User: The target is an AlpA family transcriptional regulator from Rhodobacterales.

Target sequence: MQSRRETRLLSRVEVEEQYGIPKRYLEIAATRGEGPSIVRIGRLVRYRVCDIQKWLENSVEDMGNA

Starting minibinder sequence: SEESELEFMLAQLTPSLARKLRRFFRRNPDFAEAVVEAFRAGVSEREFRRIIRKLLAKRGGSSKSTRLFFALAYLYRQARKAREAAAQQ

Folding the sequences together gives this model.
Amino acid sequence: MQSRRETRLLSRVEVEEQYGIPKRYLEIAATRGEGPSIVRIGRLVRYRVCDIQKWLENSVEDMGNA
Amino acid sequence: SEESELEFMLAQLTPSLARKLRRFFRRNPDFAEAVVEAFRAGVSEREFRRIIRKLLAKRGGSSKSTRLFFALAYLYRQARKAREAAAQQ
């Protein structure tokens, strides 16, 4: 159950609803090769929950320099 | 206490993200203070994002700052949801 939830695919709208990351930001970031890793299904873009979590975690690590 | 409120907020996240944010707050007490004060005051997510944006700007903005911004905003969102859920019990 838990690991299946982490591989669940979310639309940009769902990511914005669940994580507060604006849909507009996700669109622009994907164009630039930035943001959470994407899954393409035809023309559709989806995000795995685990990839969103990884992206947030990696963001924190970079700002921790003493 | 500031530390107990911060731990309540971190408990709403996965252990991995919580551990990394705890380390960040230990190294950056100005962020820890601002986050806890905002949570105590019950400010909206919009106001919280404005506060954090100002703190990040003082460090020189970058694309890395933007990603950290989203991690801190997510922490606040989850903590607010947890407190609101408890209040409705």

Advisor: The structures and binding outcomes that follow are all predictions, with no experimental measurements behind them.

User: The first edit is R77K, in the binder's helix 5, where R77 hydrogen-bonds to the backbone of target E17. Will it let the binder engage the target more strongly in the predictions?

Advisor: No, it is predicted to bind about as strongly, so the starting design remains the template, the design on which the next edit is made. K77 keeps the hydrogen bond and also rests against target Q18. Lysine is another long, positively charged donor, so it can plausibly serve the same backbone oxygen.

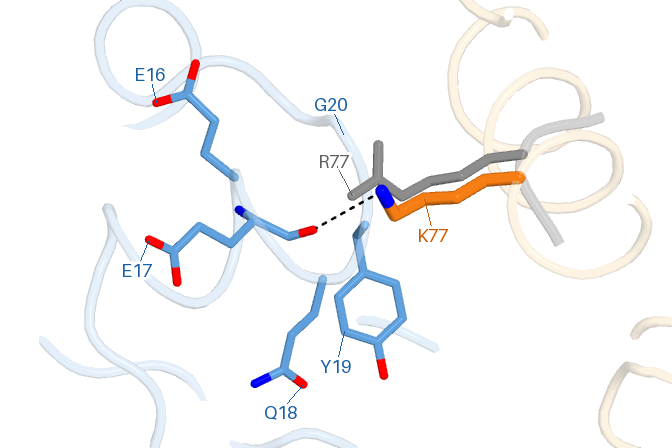
R77K beside target residues E16 to G20, with the old side chain in gray, the new one in orange and the target's residues in blue. Dashes in these pictures mark polar contacts in a single prediction; the text follows the consensus of the predictions, so the two can differ.

User: Binder S16, in helix 2, hydrogen-bonds to target E57. Quick check on S16R: gain, loss, or wash?

Advisor: A predicted wash, and the template keeps serine. R16 lies against E57 and forms a salt bridge with it. The charges suit each other, but the cost of ordering and desolvating a long side chain may cancel the benefit.

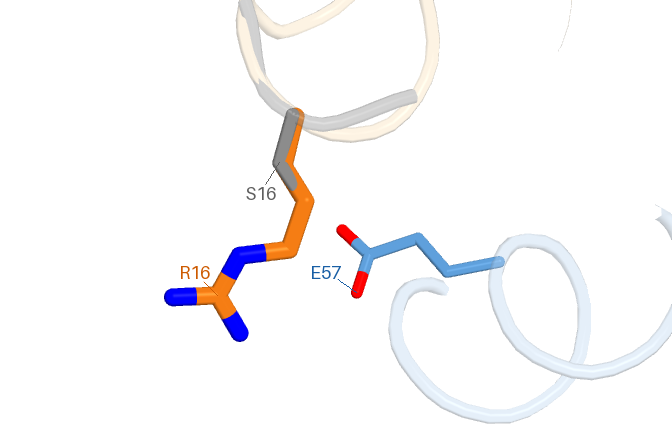
S16R with target E57.

User: Binder K64, in helix 5, touches target D62. Would K64N disrupt binding?

Advisor: No, predicted binding looks undisturbed, though the edit is not kept. N64 makes no lasting contact with the target, and binder L68 loses its contact with target V60. The lysine's contact with D62 apparently contributes little, despite their opposite charges.

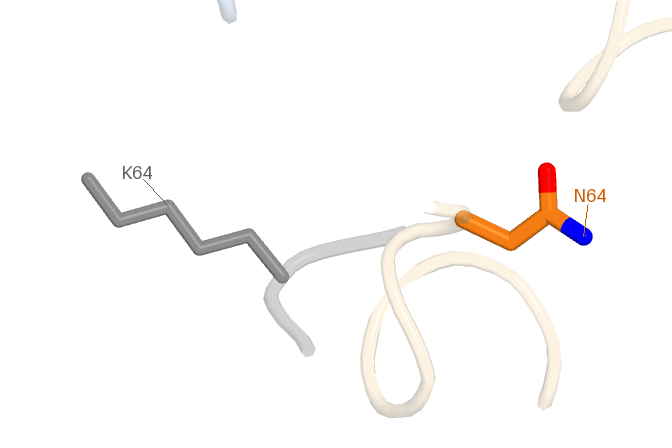
K64N, with the old binder laid onto the new pose and no target residue near enough to draw.

User: Binder L21, in helix 2, sits against target V60. Does L21F bring about stronger predicted binding than the template's?

Advisor: Yes, far stronger binding is predicted, and this mutant becomes the template. F21 has the same partner, V60, while binder K64 loses contact with target D62 and binder F70 with target I21. Those changes alone don't explain the gain. A reasonable inference is that the larger aromatic ring fills the space beside the nonpolar valine more completely than leucine does.

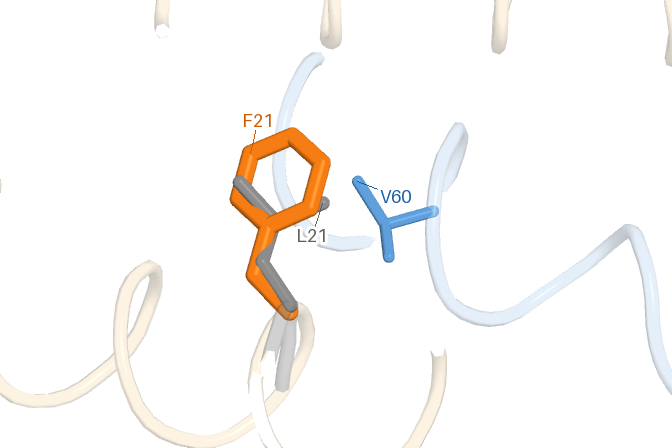
L21F with target V60.

User: Binder Q78, in helix 5, only grazes target Q18. Is the Q78R mutant better, worse, or the same as the template?

Advisor: About the same in the predictions, so Q78 stays. R78 finds no steady partner on the target, which suggests that extra length and positive charge have little to work with here.

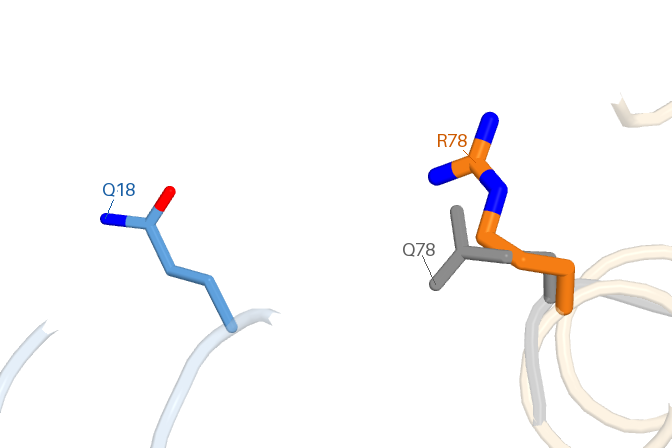
Q78R with target Q18.

User: Binder F21 rests on target V60. How would you characterise the impact of F21P on the bound state?

Advisor: The modelled bound state is greatly destabilised, and the template keeps F21. The mutant cannot be placed reliably on the target, so its contacts are unknown. Proline removes the large nonpolar ring and lacks the backbone NH that a helix uses for hydrogen bonding. It may therefore both uncover V60 and distort helix 2.

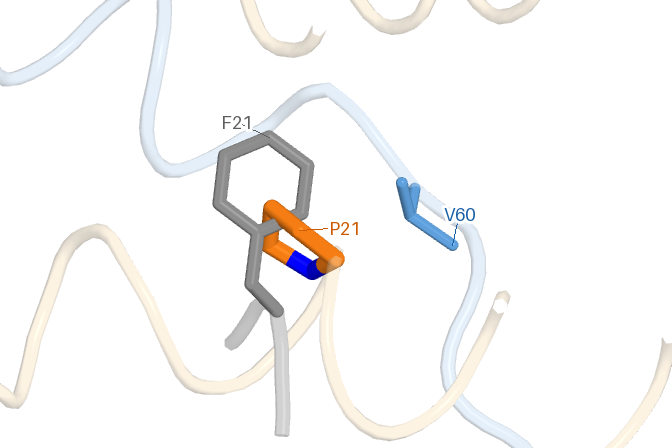
F21P with target V60.

User: Binder R26, also in helix 2, has no stable contact with the target. Is R26E expected to make the binder engage more strongly?

Advisor: No, the expectation is about as strongly, and the template is unchanged. E26 has no regular partner either. Reversing the charge probably matters little because this position takes no direct part in the interface.

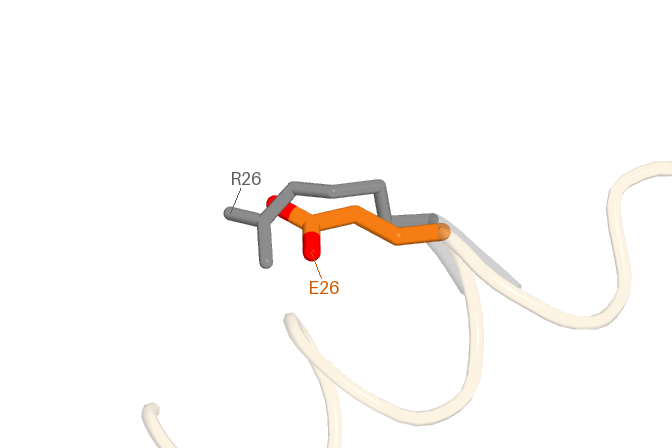
R26E, with no target residue close enough to show.

User: Binder R67, in helix 5, lies against target W55 and S59 and forms a salt bridge with D62. Is R67P a gain, a loss, or a wash?

Advisor: It is computed to be a wash, so R67 stays. P67 still touches W55 and S59 but gives up the salt bridge, which suggests that this charge pair is dispensable. Proline's nonpolar ring may be an adequate partner for the tryptophan, although the contacts don't explain how the helix accommodates it.

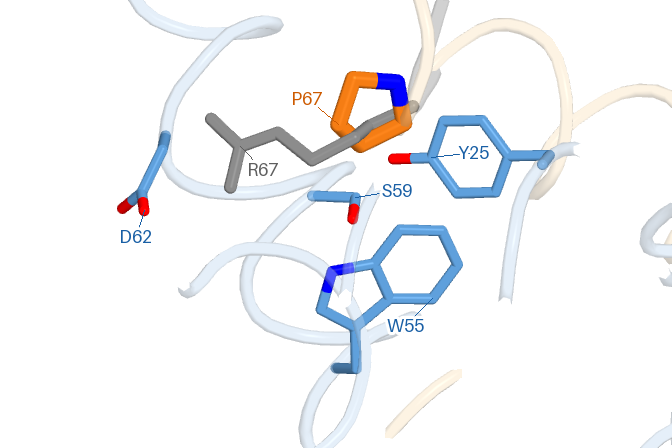
R67P among target Y25, W55, S59 and D62.

User: Back to binder R77 and its hydrogen bond to the backbone of target E17. Would R77N disrupt binding?

Advisor: No, binding looks much the same in the predictions, and the template retains arginine. The shorter N77 has no steady hold on the target. Lysine keeps the hydrogen bond and asparagine loses it with a similar outcome, so that bond seems to add little.

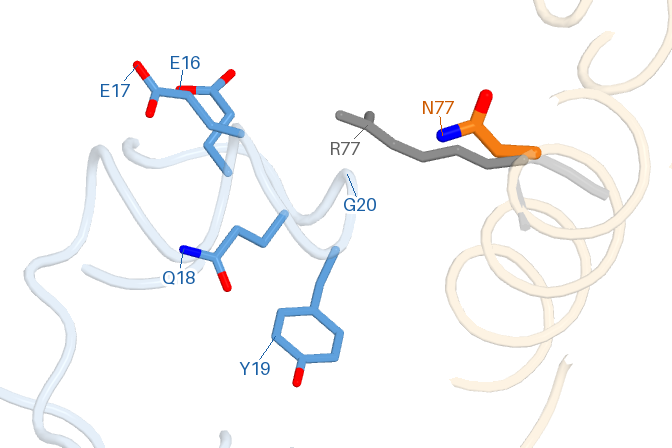
R77N beside target residues E16 to G20.

User: Binder L68, in helix 5, contacts target V60 and M63. Does L68F lead to stronger modelled binding than the template's?

Advisor: Yes, modelled binding is stronger, and the template now carries L68F along with L21F. F68 contacts the same residues, while binder F24 shifts from target V60 to G64. The broader ring probably covers the nonpolar valine and methionine more fully, though the shift of F24 could also contribute.

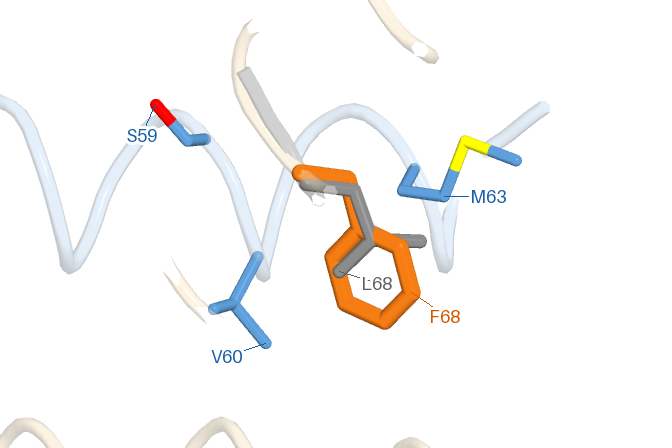
L68F with target S59, V60 and M63.

User: Binder F24, in helix 2, now touches target M63 and G64. For binding, is F24Y better, worse, or the same?

Advisor: Predicted to be about the same, so F24 stays. Y24 touches both M63 and G64 as well. The shared aromatic ring likely does the work, and the added hydroxyl shows no hydrogen bond to the target.

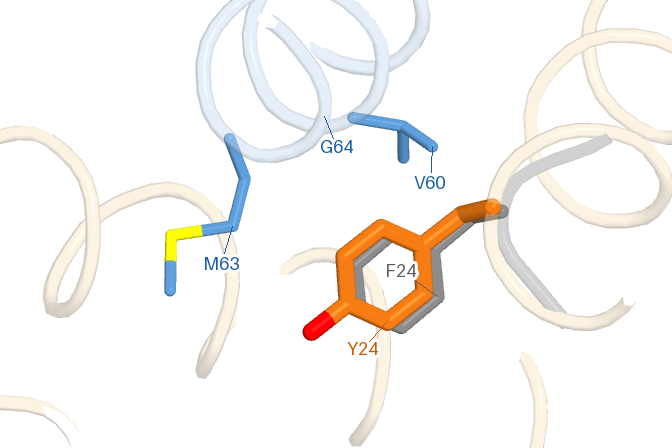
F24Y with target V60, M63 and G64.

User: Binder F68 lies against target V60 and M63. What does F68V do to the bound state?

Advisor: The computed bound state is destabilised, and F68 is retained. V68 reaches M63 but no longer V60, and binder F24 moves back from target G64 to V60. Phenylalanine fares better than both leucine and valine here, which suggests that the site rewards bulk as well as nonpolar character. Valine's branching close to the backbone also tends to suit helices less well.

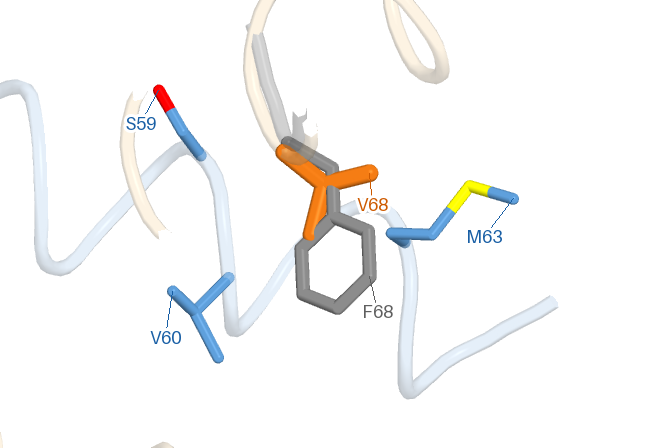
F68V with target S59, V60 and M63.

User: Binder S16 still hydrogen-bonds to target E57. On the current template, is S16R predicted to engage the target more strongly?

Advisor: No, about as strongly by prediction, and serine stays. R16 again leans on E57 and forms a salt bridge. The same outcome on two templates supports the idea that this charge pair offers no net advantage over serine's hydrogen bond.

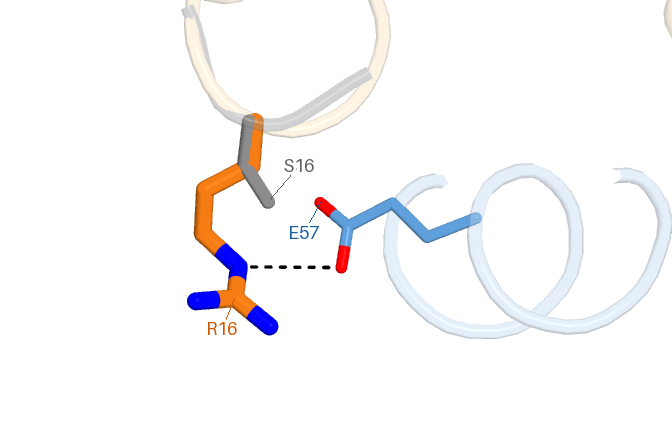
S16R with target E57.

User: Binder A79, in helix 5, makes no lasting contact with the target. Quick check on A79G: gain, loss, or wash?

Advisor: A wash in the predictions, and the edit is not carried forward. G79 has no steady target contact either. Glycine generally loosens a helix, but any such effect here seems too small to alter the interface.

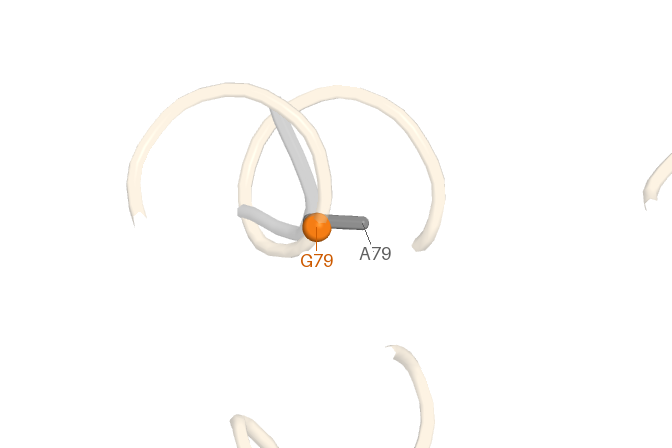
A79G, with no target residue within drawing range.

User: Binder F70, in helix 5, sits against target P22, Y25 and W55. Would F70Q disrupt binding?

Advisor: No, modelled binding looks undisturbed, and the template keeps F70. Q70 holds on to Y25 and W55 and trades target P22 for I21. Elsewhere, binder R77 gains a contact with target G20, and binder R67 loses its contact with target S59. Glutamine may be long enough to lay its methylenes and flat amide against the target's rings, standing in for an aromatic side chain.

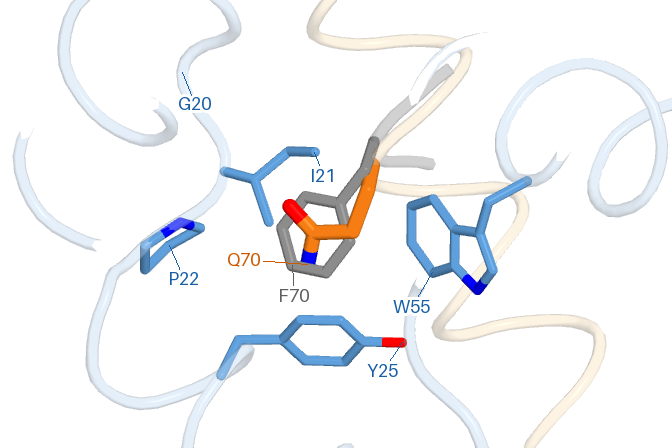
F70Q among target G20, I21, P22, Y25 and W55.

User: Binder Y74, in helix 5, contacts target Y19 and L56. Does Y74V give stronger predicted binding than the template's?

Advisor: No, binding is predicted to weaken, so Y74 stays. V74 still touches Y19 and L56, and binder R77 even adds a hydrogen bond to the backbone of target Q18 and a contact with Y19. The partners alone therefore don't explain the loss. Most likely the small valine covers less of this aromatic and aliphatic surface than tyrosine's ring does.

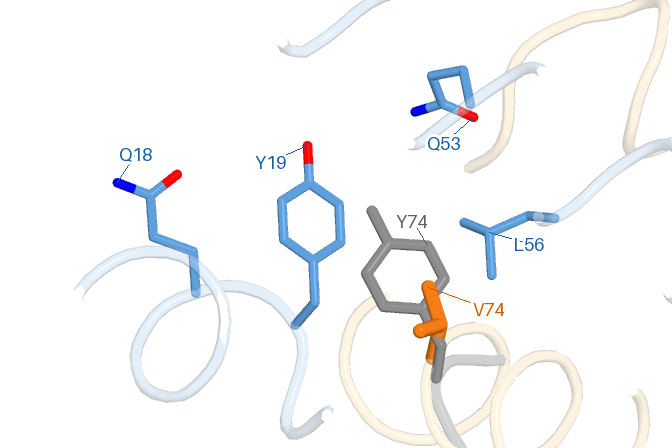
Y74V among target Q18, Y19, Q53 and L56.

User: Returning to binder F70, against target P22, Y25 and W55: is the F70S mutant better, worse, or the same as the template?

Advisor: Worse, according to the predictions, and F70 remains. S70 touches only W55, having lost P22 and Y25. Since polar glutamine is tolerated here, the likely problem is serine's short reach more than its polarity.

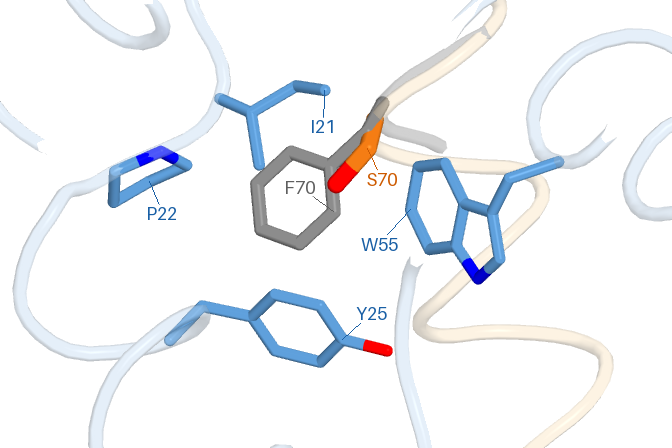
F70S among target I21, P22, Y25 and W55.

User: Which design comes out best overall?

Advisor: The one carrying L21F and L68F. It is predicted to bind far better than the starting design, and its interface is modelled with confidence.

Final sequence: SEESELEFMLAQLTPSLARKFRRFFRRNPDFAEAVVEAFRAGVSEREFRRIIRKLLAKRGGSSKSTRFFFALAYLYRQARKAREAAAQQ

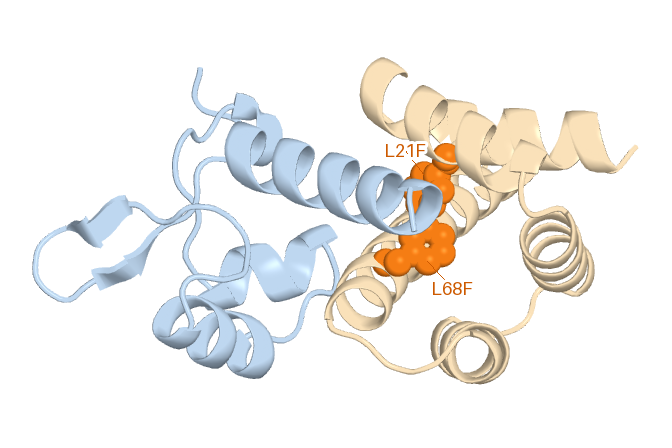
The whole final complex, with the target in pale blue, the binder in pale orange and the side chains changed by L21F and L68F as orange spheres.

User: What does this target want from a binder?

Advisor: The predictions favor large side chains from binder helices 2 and 5 covering the target's nonpolar helical surface at W55, L56, V60 and M63, together with Y19 and Y25. The clearest preference is for phenylalanine at binder position 21, against V60, followed by phenylalanine at 68, against V60 and M63. Binder position 74 favors tyrosine's ring over valine against Y19 and L56. Position 70 appears to need enough length to reach both Y25 and W55, which phenylalanine or glutamine supplies, and position 24 accepts phenylalanine or tyrosine beside M63 and G64.

The polar contacts that are varied seem to matter less. Adding a salt bridge to target E57, removing one to D62, or dropping the hydrogen bond to E17 each leaves predicted binding about level, as do the edits at binder positions 26, 64, 78 and 79. Binder L17, against target L56 and E57, and binder K20, against V60 and salt-bridged to E61, also belong to the interface, but their importance is untested.

The predictions argue against shrinking the side chains that cover the nonpolar surface, as with valine at binder position 68 or 74 or serine at 70. They argue most strongly against proline at 21, even though proline is tolerated at 67.